Researcher: This site on mesencephalic astrocyte-derived neurotrophic factor combines a greasy helix with a patch of histidines, prolines and lysines. How can a helical minibinder cover the nonpolar surfaces while accommodating the charges?

Target sequence: MRRMWATQGLAVALALSVLPGSRALRPGDCEVCISYLGRFYQDLKDRDVTFSPATIENELIKFCREARGKENRLCYYIGATDDAATKIINEVSKPLAHHIPVEKICEKLKKKDSQICELKYDKQIDLSTVDLKKLRVKELKKILDDWGETCKGCAEKSDYIRKINELMPKYAPKAASARTDL

Starting binder: PEYMEHWRPRFDEFLAEMERLIASGASQEELAAYQAEFARELQEKLGDDDGEWAQWVFQQFVLAYLAQ

Here is the predicted structure of the unmutated complex.
């Protein structure tokens, strides 16, 4: 009589099924993939959509019609746009139908097409805490541009920093009041 | 997590069948074959060409079983 199911024997046999080689994504890897597919999954759940691969695929194509910028590019890479092949879309729809976390889905998609996981959103700058001296001139110009301002006569980085500090009470009053280094 | 709730009934069936096989005197080879059959089922349902998702799901349930 075999006793593989003795409590210790079963626990040991099942524990041996744990294999090395599960490598988590690094922080920031697959940023767009995880964020966008996470929102898509939540939308499916919120609307109580039938979780079949065919239904999820159709819903993803619809969801991708609203996508812009980096998210539209993600949709193109997975084959969920009008002008893309749909060869890889079932590698999203099938695991989602079975509730595989989007992080695990994006992890495997990285192996299939590295471009999917190289997509990142543009950096957001928290004006209440940022050290303006550590930003590049390009980033300082973007802050002013977002306010609809230009820095006429700016030649050096310090000129841009001065202009931003001068305008911050007008355009970002909460950040201006939170900073102690005016 | 949603995947745990989704897969739990099937994993409980797997454990119950393993218990039945042991009680009926199944050999180690027969138990391993049934476990491999379950792994193939997971892999097919997930569309999992290399088995990484199936292995990950199975591992989560094994860890949960060992923790109780």
């Amino acid at each position: 009589m075999r006793r593989m199911w003795a409590t210790q024997g079963l626990a040991v046999a099942l524990a041996l099924s744990v294999l090395p080689g599960s490598r988590a994504l690094r922080p920031g890897d697959c940023e767009v993939c995880i964020s966008y597919l996470g929102r898509f999954y939540q939308d499916l759940k919120d609307r109580d959509v039938t979780f079949s691969p065919a239904t999820i695929e159709n819903e993803l194509i619809k969801f991708c019609r609203e996508a812009r910028g980096k998210e539209n590019r993600l949709c193109y890479y997975i084959g969920a746009t009008d002008d893309a092949a749909t060869k890889i879309i079932n590698e999203v729809s099938k695991p989602l139908a079975h509730h595989i976390p989007v992080e695990k889905i994006c992890e495997k998609l990285k192996k299939k097409d590295s471009q999917i996981c190289e997509l990142k959103y543009d950096k957001q700058i928290d004006l209440s805490t940022v050290d303006l001296k550590k930003l590049r001139v390009k980033e300082l110009k973007k802050i002013l541009d977002d306010w609809g301002e230009t820095c006429k006569g700016c030649a050096e980085k310090s000129d841009y920093i001065r202009k931003i500090n001068e305008l911050m009470p007008k355009y970002a009053p909460k950040a201006a009041s939170a900073r102690t280094d005016l | 997590p949603e995947y745990m709730e989704h897969w739990r009934p099937r994993f409980d069936e797997f454990l119950a069948e393993m218990e039945r096989l042991i009680a009926s005197g199944a050999s180690q080879e027969e138990l391993a074959a049934y476990q491999a059959e379950f792994a193939r089922e997971l892999q097919e349902k997930l569309g999992d060409d290399d088995g990484e998702w199936a292995q990950w799901v199975f591992q989560q349930f094994v860890l949960a079983y060992l923790a109780q």

Modeller: All the structures and binding effects here are computed rather than measured, so they may be mistaken. Mutations always refer to the binder, and each mutant is compared with the parent sequence, the best design up to that point.

Researcher: Take I22A/W53L. I22 has no stable contact, while W53, in helix 3, lies against target P95, I100, K104, I105 and K108 and hydrogen-bonds to the K104 backbone.

Modeller: Predicted binding is about the same, and the parent stays. The binder repositions, and L53 keeps target P95, K104 and K108 but loses the hydrogen bond. Binder L46 gains target P95, which may help compensate for the smaller side chain.

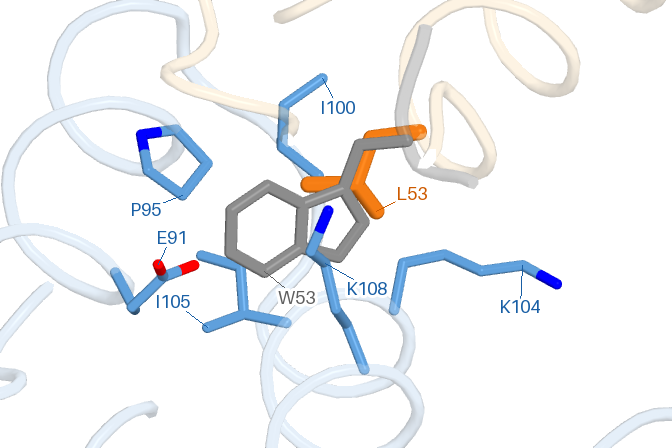
W53L near target P95, I100, K104, I105 and K108, with the old side chain gray, the new one orange and target residues blue. Only one of the repeated predictions is pictured each time, with dashes for its possible hydrogen bonds; only those that persist from model to model count as bonds in the text.

Researcher: What about H6S/L15A, both in helix 1? H6 hydrogen-bonds to target H98 and touches H99; L15 has no lasting contact.

Modeller: The modelled interface deteriorates sharply. S6 loses both histidines, binder W7 also leaves target H98, and the binder shifts, with A15 meeting target W5. Serine is probably too short to stand in for the ring, though L15A may contribute.

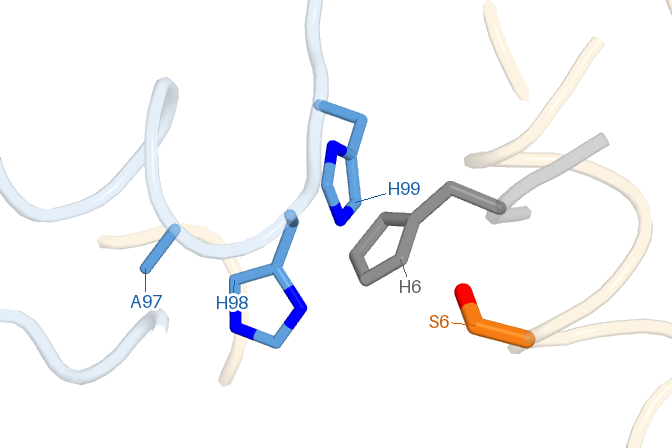
H6S beside target A97, H98 and H99.

Researcher: In W7T/S27W, W7 rests on target H98 and hydrogen-bonds to its backbone, whereas the loop residue S27 makes no regular contact.

Modeller: This mutant is much less likely to bind, by the model. Neither new residue engages the target, and binder H6 loses target H98 too. Removing the large ring plausibly loosens this whole corner.

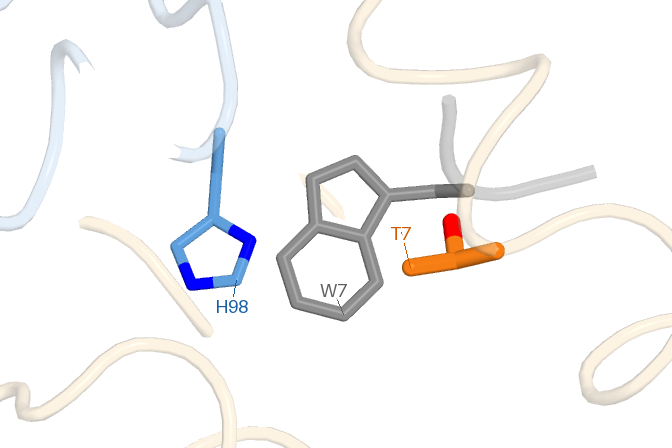
W7T beside target H98.

Researcher: How does K45Y/Q55V fare? Binder K45, in helix 2, makes a backbone hydrogen bond to target H98, and Q55 touches target L19.

Modeller: The pair is predicted to diminish binding. Y45 keeps the bond and adds contact with target H98, but V55 no longer reaches L19. That loss may outweigh the gain, or valine may suit the helix poorly.

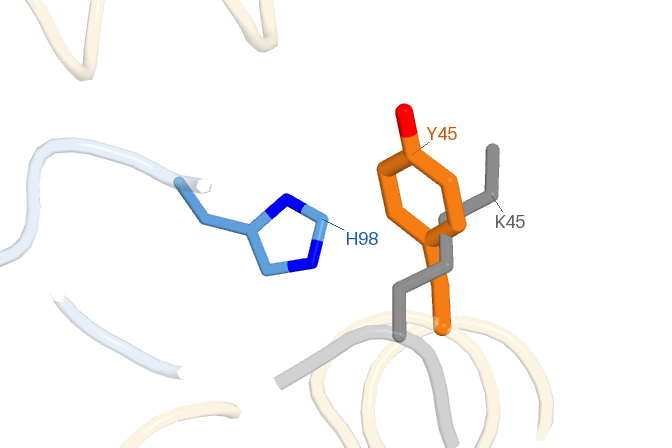
K45Y beside target H98.

Researcher: D49M/Q55I changes Q55 again, along with a loop aspartate that forms salt bridges with target K108 and K112 but sits near the like-charged E91.

Modeller: By the model, binding becomes far less likely. M49 lies against target K94, P95 and H98, I55 misses L19, and binder H6 and W7 lose their hydrogen bonds to H98. New salt bridges elsewhere apparently cannot make up for these losses and those of the aspartate.

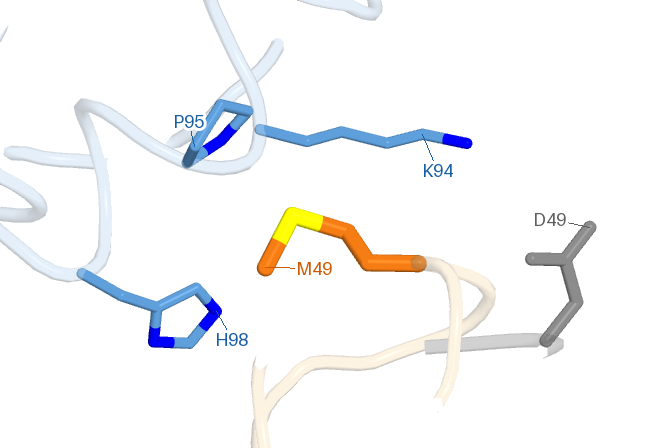
D49M near target K94, P95 and H98, with the old binder laid onto the new pose.

Researcher: And K45E/L46I? Binder K45 has that backbone bond to target H98, and L46 touches target H98 and I100.

Modeller: The modelled interface improves, and this becomes the parent sequence. E45 keeps the bond and also rests against target H98, while I46 keeps H98 but drops I100. Binder G47 gains a backbone hydrogen bond to target K94, though H6 loses its bond to H98. Swapping lysine for glutamate may suit this lysine-rich surface, but neither mutation is tested alone.

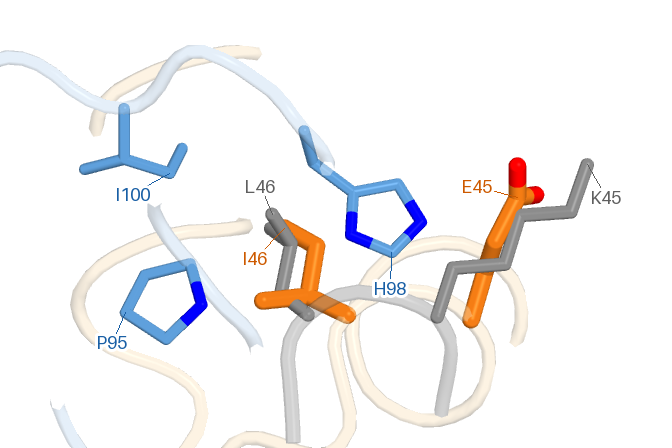
K45E/L46I near target P95, H98 and I100.

Researcher: W56Y/F58K alters helix 3, where W56 covers target P101 and K104, and F58 grazes target L14 and S17.

Modeller: A large drop in binding is predicted. Y56 keeps the same partners and K58 has none, so the contacts explain little. Tyrosine may cover less surface, or losing F58 may disturb the binder's own packing.

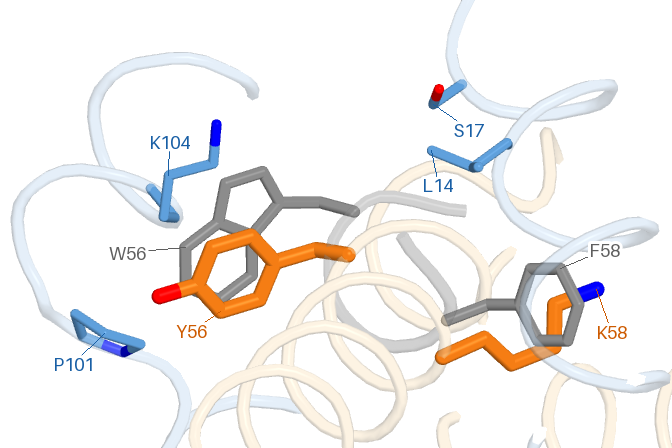
W56Y/F58K with target L14, S17, P101 and K104.

Researcher: Consider E2K/M18F. E2 forms a salt bridge with target K45 and touches H99, while M18 meets target L10.

Modeller: The modelled interface is essentially no better or worse, so the parent stays. K2 keeps target H99 without the salt bridge, and F18 touches target G9 and L10. Other contacts along that greasy helix come and go. Either the bridge matters little or the changes offset each other.

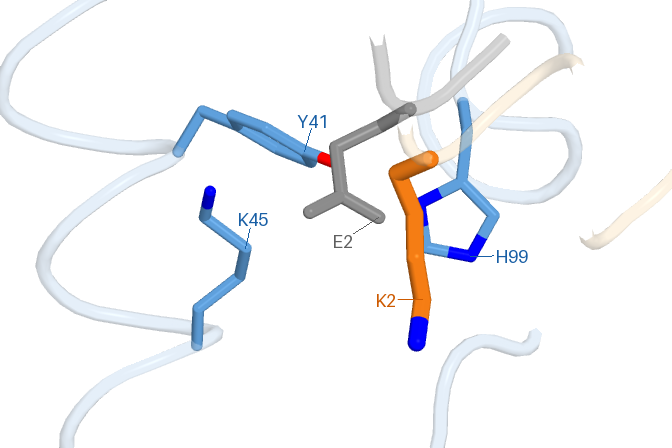
E2K near target Y41, K45 and H99.

Researcher: What happens with Y3R/L15I? Y3 lies against target H99 and P101, and L15 now just brushes target L10 and L14.

Modeller: These mutations are predicted to diminish binding greatly. R3 touches target Y41 and H99 and hydrogen-bonds to the H99 backbone, but gives up P101. I15 settles against target L10. A ring against proline may be worth more than the new bond, although the effect of L15I is not separable.

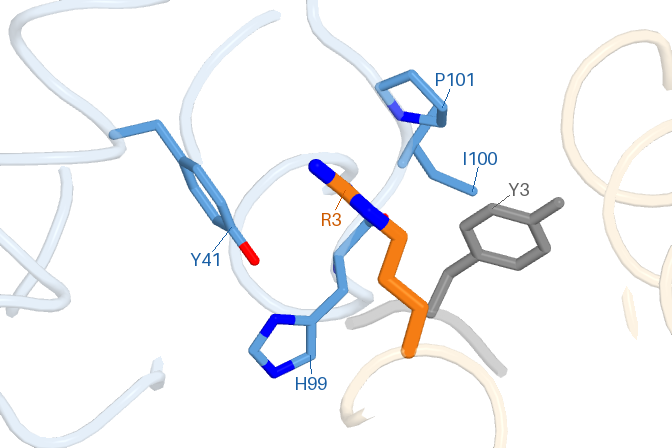
Y3R among target Y41, H99, I100 and P101.

Researcher: W7F/W53F replaces two tryptophans. W7 sits on target H98, W53 spans the patch from target P95 to K108, and each hydrogen-bonds to the target backbone.

Modeller: Together they are predicted to boost binding, giving a new parent sequence. Both hydrogen bonds go, as does the salt bridge from binder D48 to target K108. Yet F7 keeps target H98, and F53 keeps P95, I100, K104, I105 and K108. The fit of the rings seems to matter more than those bonds, though the gain could come from either position.

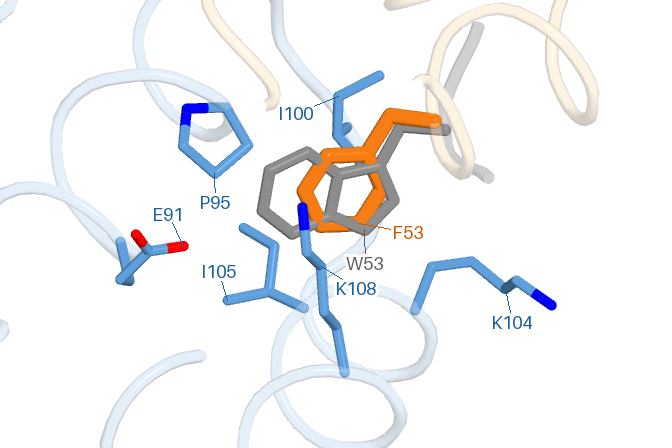
W53F near target P95, I100, K104, I105 and K108.

Researcher: In F7V/E52R, F7 touches target H98, and E52 pairs with target K111 while lying near the acidic E107.

Modeller: The mutant is far less likely to bind, and the model finds no reliable placement for it, so new contacts are unknown. Possibly valine leaves a gap while arginine is repelled by the target's lysines.

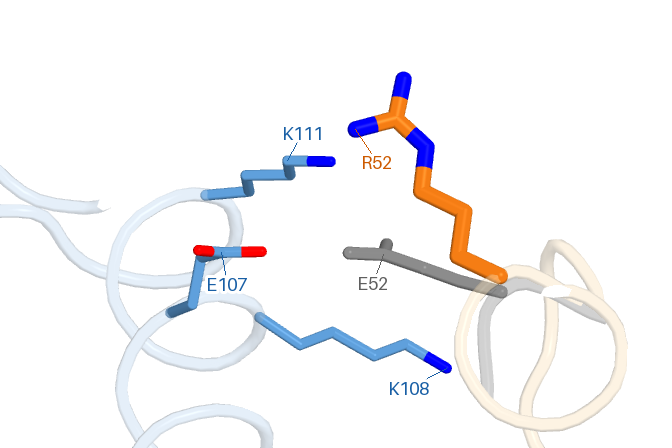
E52R near target E107, K108 and K111, with the mutant laid onto the parent's pose.

Researcher: F7M/E45I changes two residues that lie against target H98, with E45 also making the backbone bond.

Modeller: Here the modelled interface deteriorates. M7 still touches target H98, while I45 retains only the backbone bond. Binder H6 regains its hydrogen bond to H98, without rescuing the mutant. A flexible methionine may fit less snugly than a ring, and losing the glutamate could also cost.

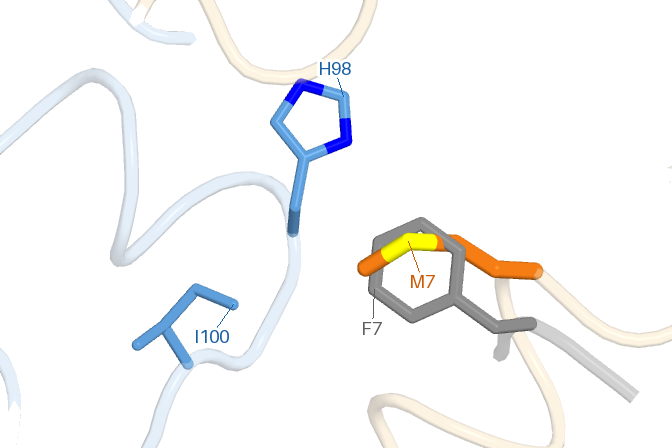
F7M beside target H98 and I100.

Researcher: What of V57A/Y65K? V57 only skims target I100, and Y65, near the end of helix 3, covers target L10, A11 and L14.

Modeller: Binding is less likely, by the model. Neither replacement holds a contact, the binder moves, and its M18 and E19 lose target L10. Lysine is probably a poor substitute for a broad ring on this nonpolar helix.

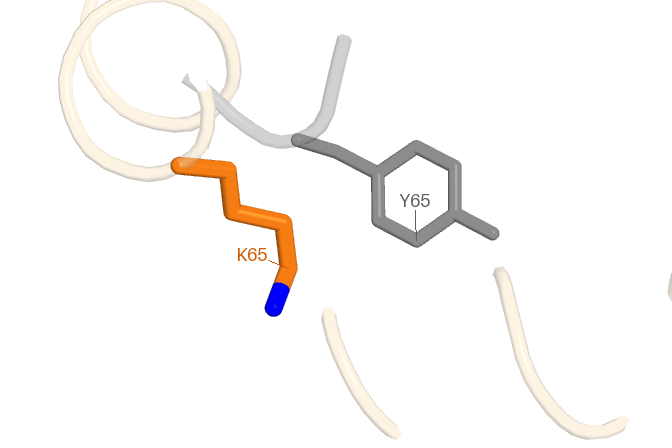
Y65K with the old binder laid onto the new pose and no target residue close enough to be drawn.

Researcher: F53A/Y65Q changes that same tyrosine, plus the phenylalanine against target P95, I100, K104, I105 and K108.

Modeller: This combination is predicted to diminish binding. A53 reaches none of those residues, and Q65 only grazes target T7 and L10. Binder M18 and E19 again lose target L10, suggesting that Y65 helps hold that helix in place. The space vacated at 53 probably costs as well.

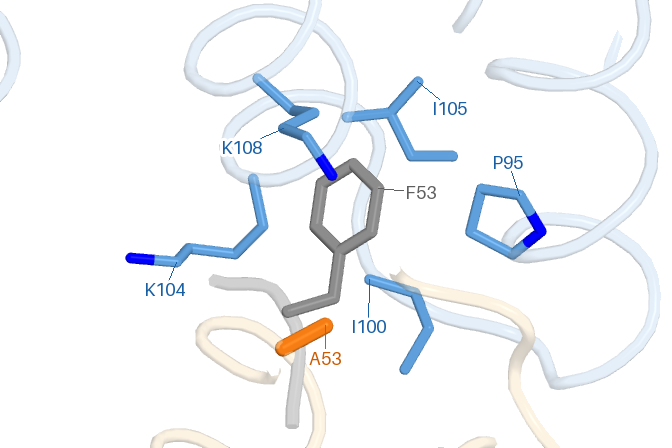
F53A facing target P95, I100, K104, I105 and K108.

Researcher: Q35N/V57R involves light contacts: Q35, in helix 2, with target A13, L14 and S17, and V57 with target I100.

Modeller: Predicted binding falls steeply, and no trustworthy arrangement of the complex emerges. Such faint contacts hardly explain it. One guess is that a long, charged arginine cannot fit where valine sits.

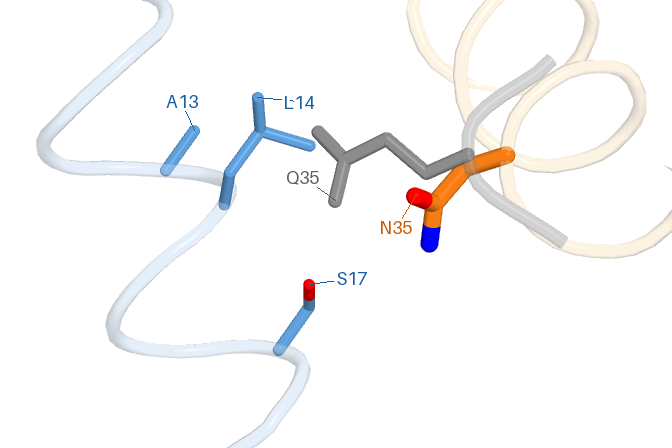
Q35N near target A13, L14 and S17.

Researcher: How about F7Y/A23V? F7 rests on target H98, and A23 has no persistent contact.

Modeller: The modelled interface deteriorates greatly. Y7 hydrogen-bonds to target H98 instead of lying against it, V23 brushes target R2 and A6, and binder E19 loses target L10. The hydroxyl may pull the ring out of position, but A23V could share responsibility.

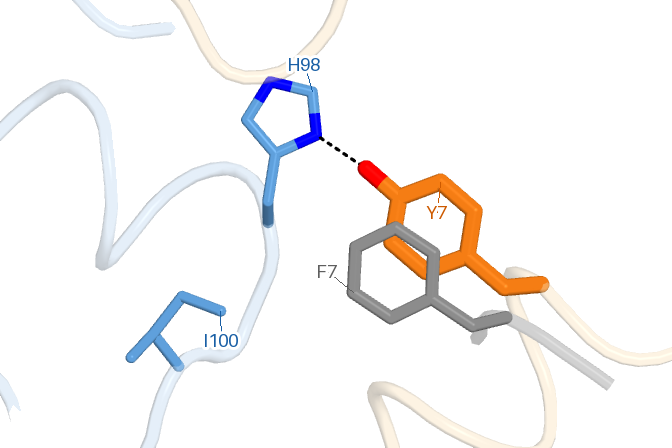
F7Y beside target H98 and I100.

Researcher: F7L/D50E changes the ring at target H98 and a loop aspartate that forms a salt bridge with target K108.

Modeller: By the model, this mutant is much less likely to bind. L7 and E50 make only glancing contact with those partners, and binder E45 loses its backbone bond to target H98, although D48 regains K108. Conserving hydrophobicity and charge seems insufficient when shape and reach change.

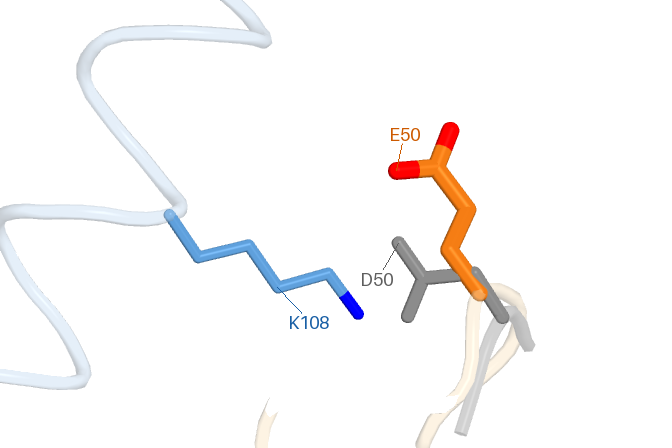
D50E beside target K108.

Researcher: Which design comes out best overall?

Modeller: The one carrying W7F/K45E/L46I/W53F. It is predicted to bind far better than the starting design, and its modelled interface is confident.

Final binder: PEYMEHFRPRFDEFLAEMERLIASGASQEELAAYQAEFARELQEEIGDDDGEFAQWVFQQFVLAYLAQ

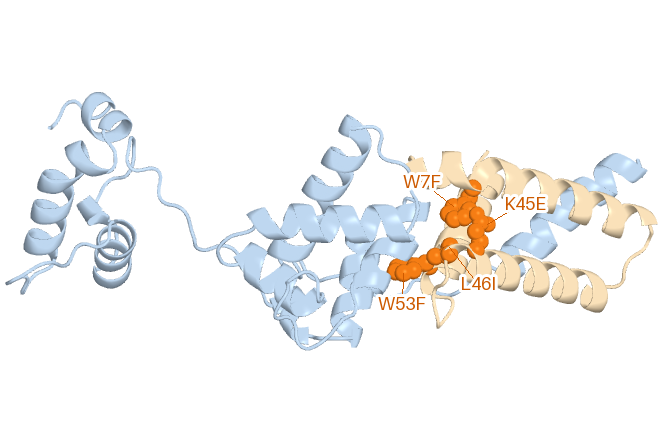
The whole final complex, with the target pale blue, the binder pale orange and side chains that differ from the start as orange spheres.

Researcher: So what does this target want from a binder?

Modeller: Since the mutations come in pairs, individual preferences are inferences. The predictions favor close packing around target H98, H99 and P101, using rings at binder Y3, H6 and F7, supported by E45 and I46. Position 7 looks demanding: phenylalanine appears in the best design and tryptophan is workable, whereas mutants with threonine, valine, methionine, leucine or tyrosine all fare worse.

They also favor a sizeable nonpolar side chain at binder 53 against target P95, I100, I105 and the neighbouring lysine chains. Phenylalanine suits it, and leucine seems tolerated. Beside it, W56 covers target P101 and K104, while acidic D49, D50 and E52 meet target K108, K111 and K112. On the greasy helix, binder Y65 and its nonpolar neighbours cover target L10, A11 and L14.

The predictions argue against cutting these rings down to small side chains, putting positive charge at binder 52, 57 or 65, or giving up close packing merely to gain a hydrogen bond.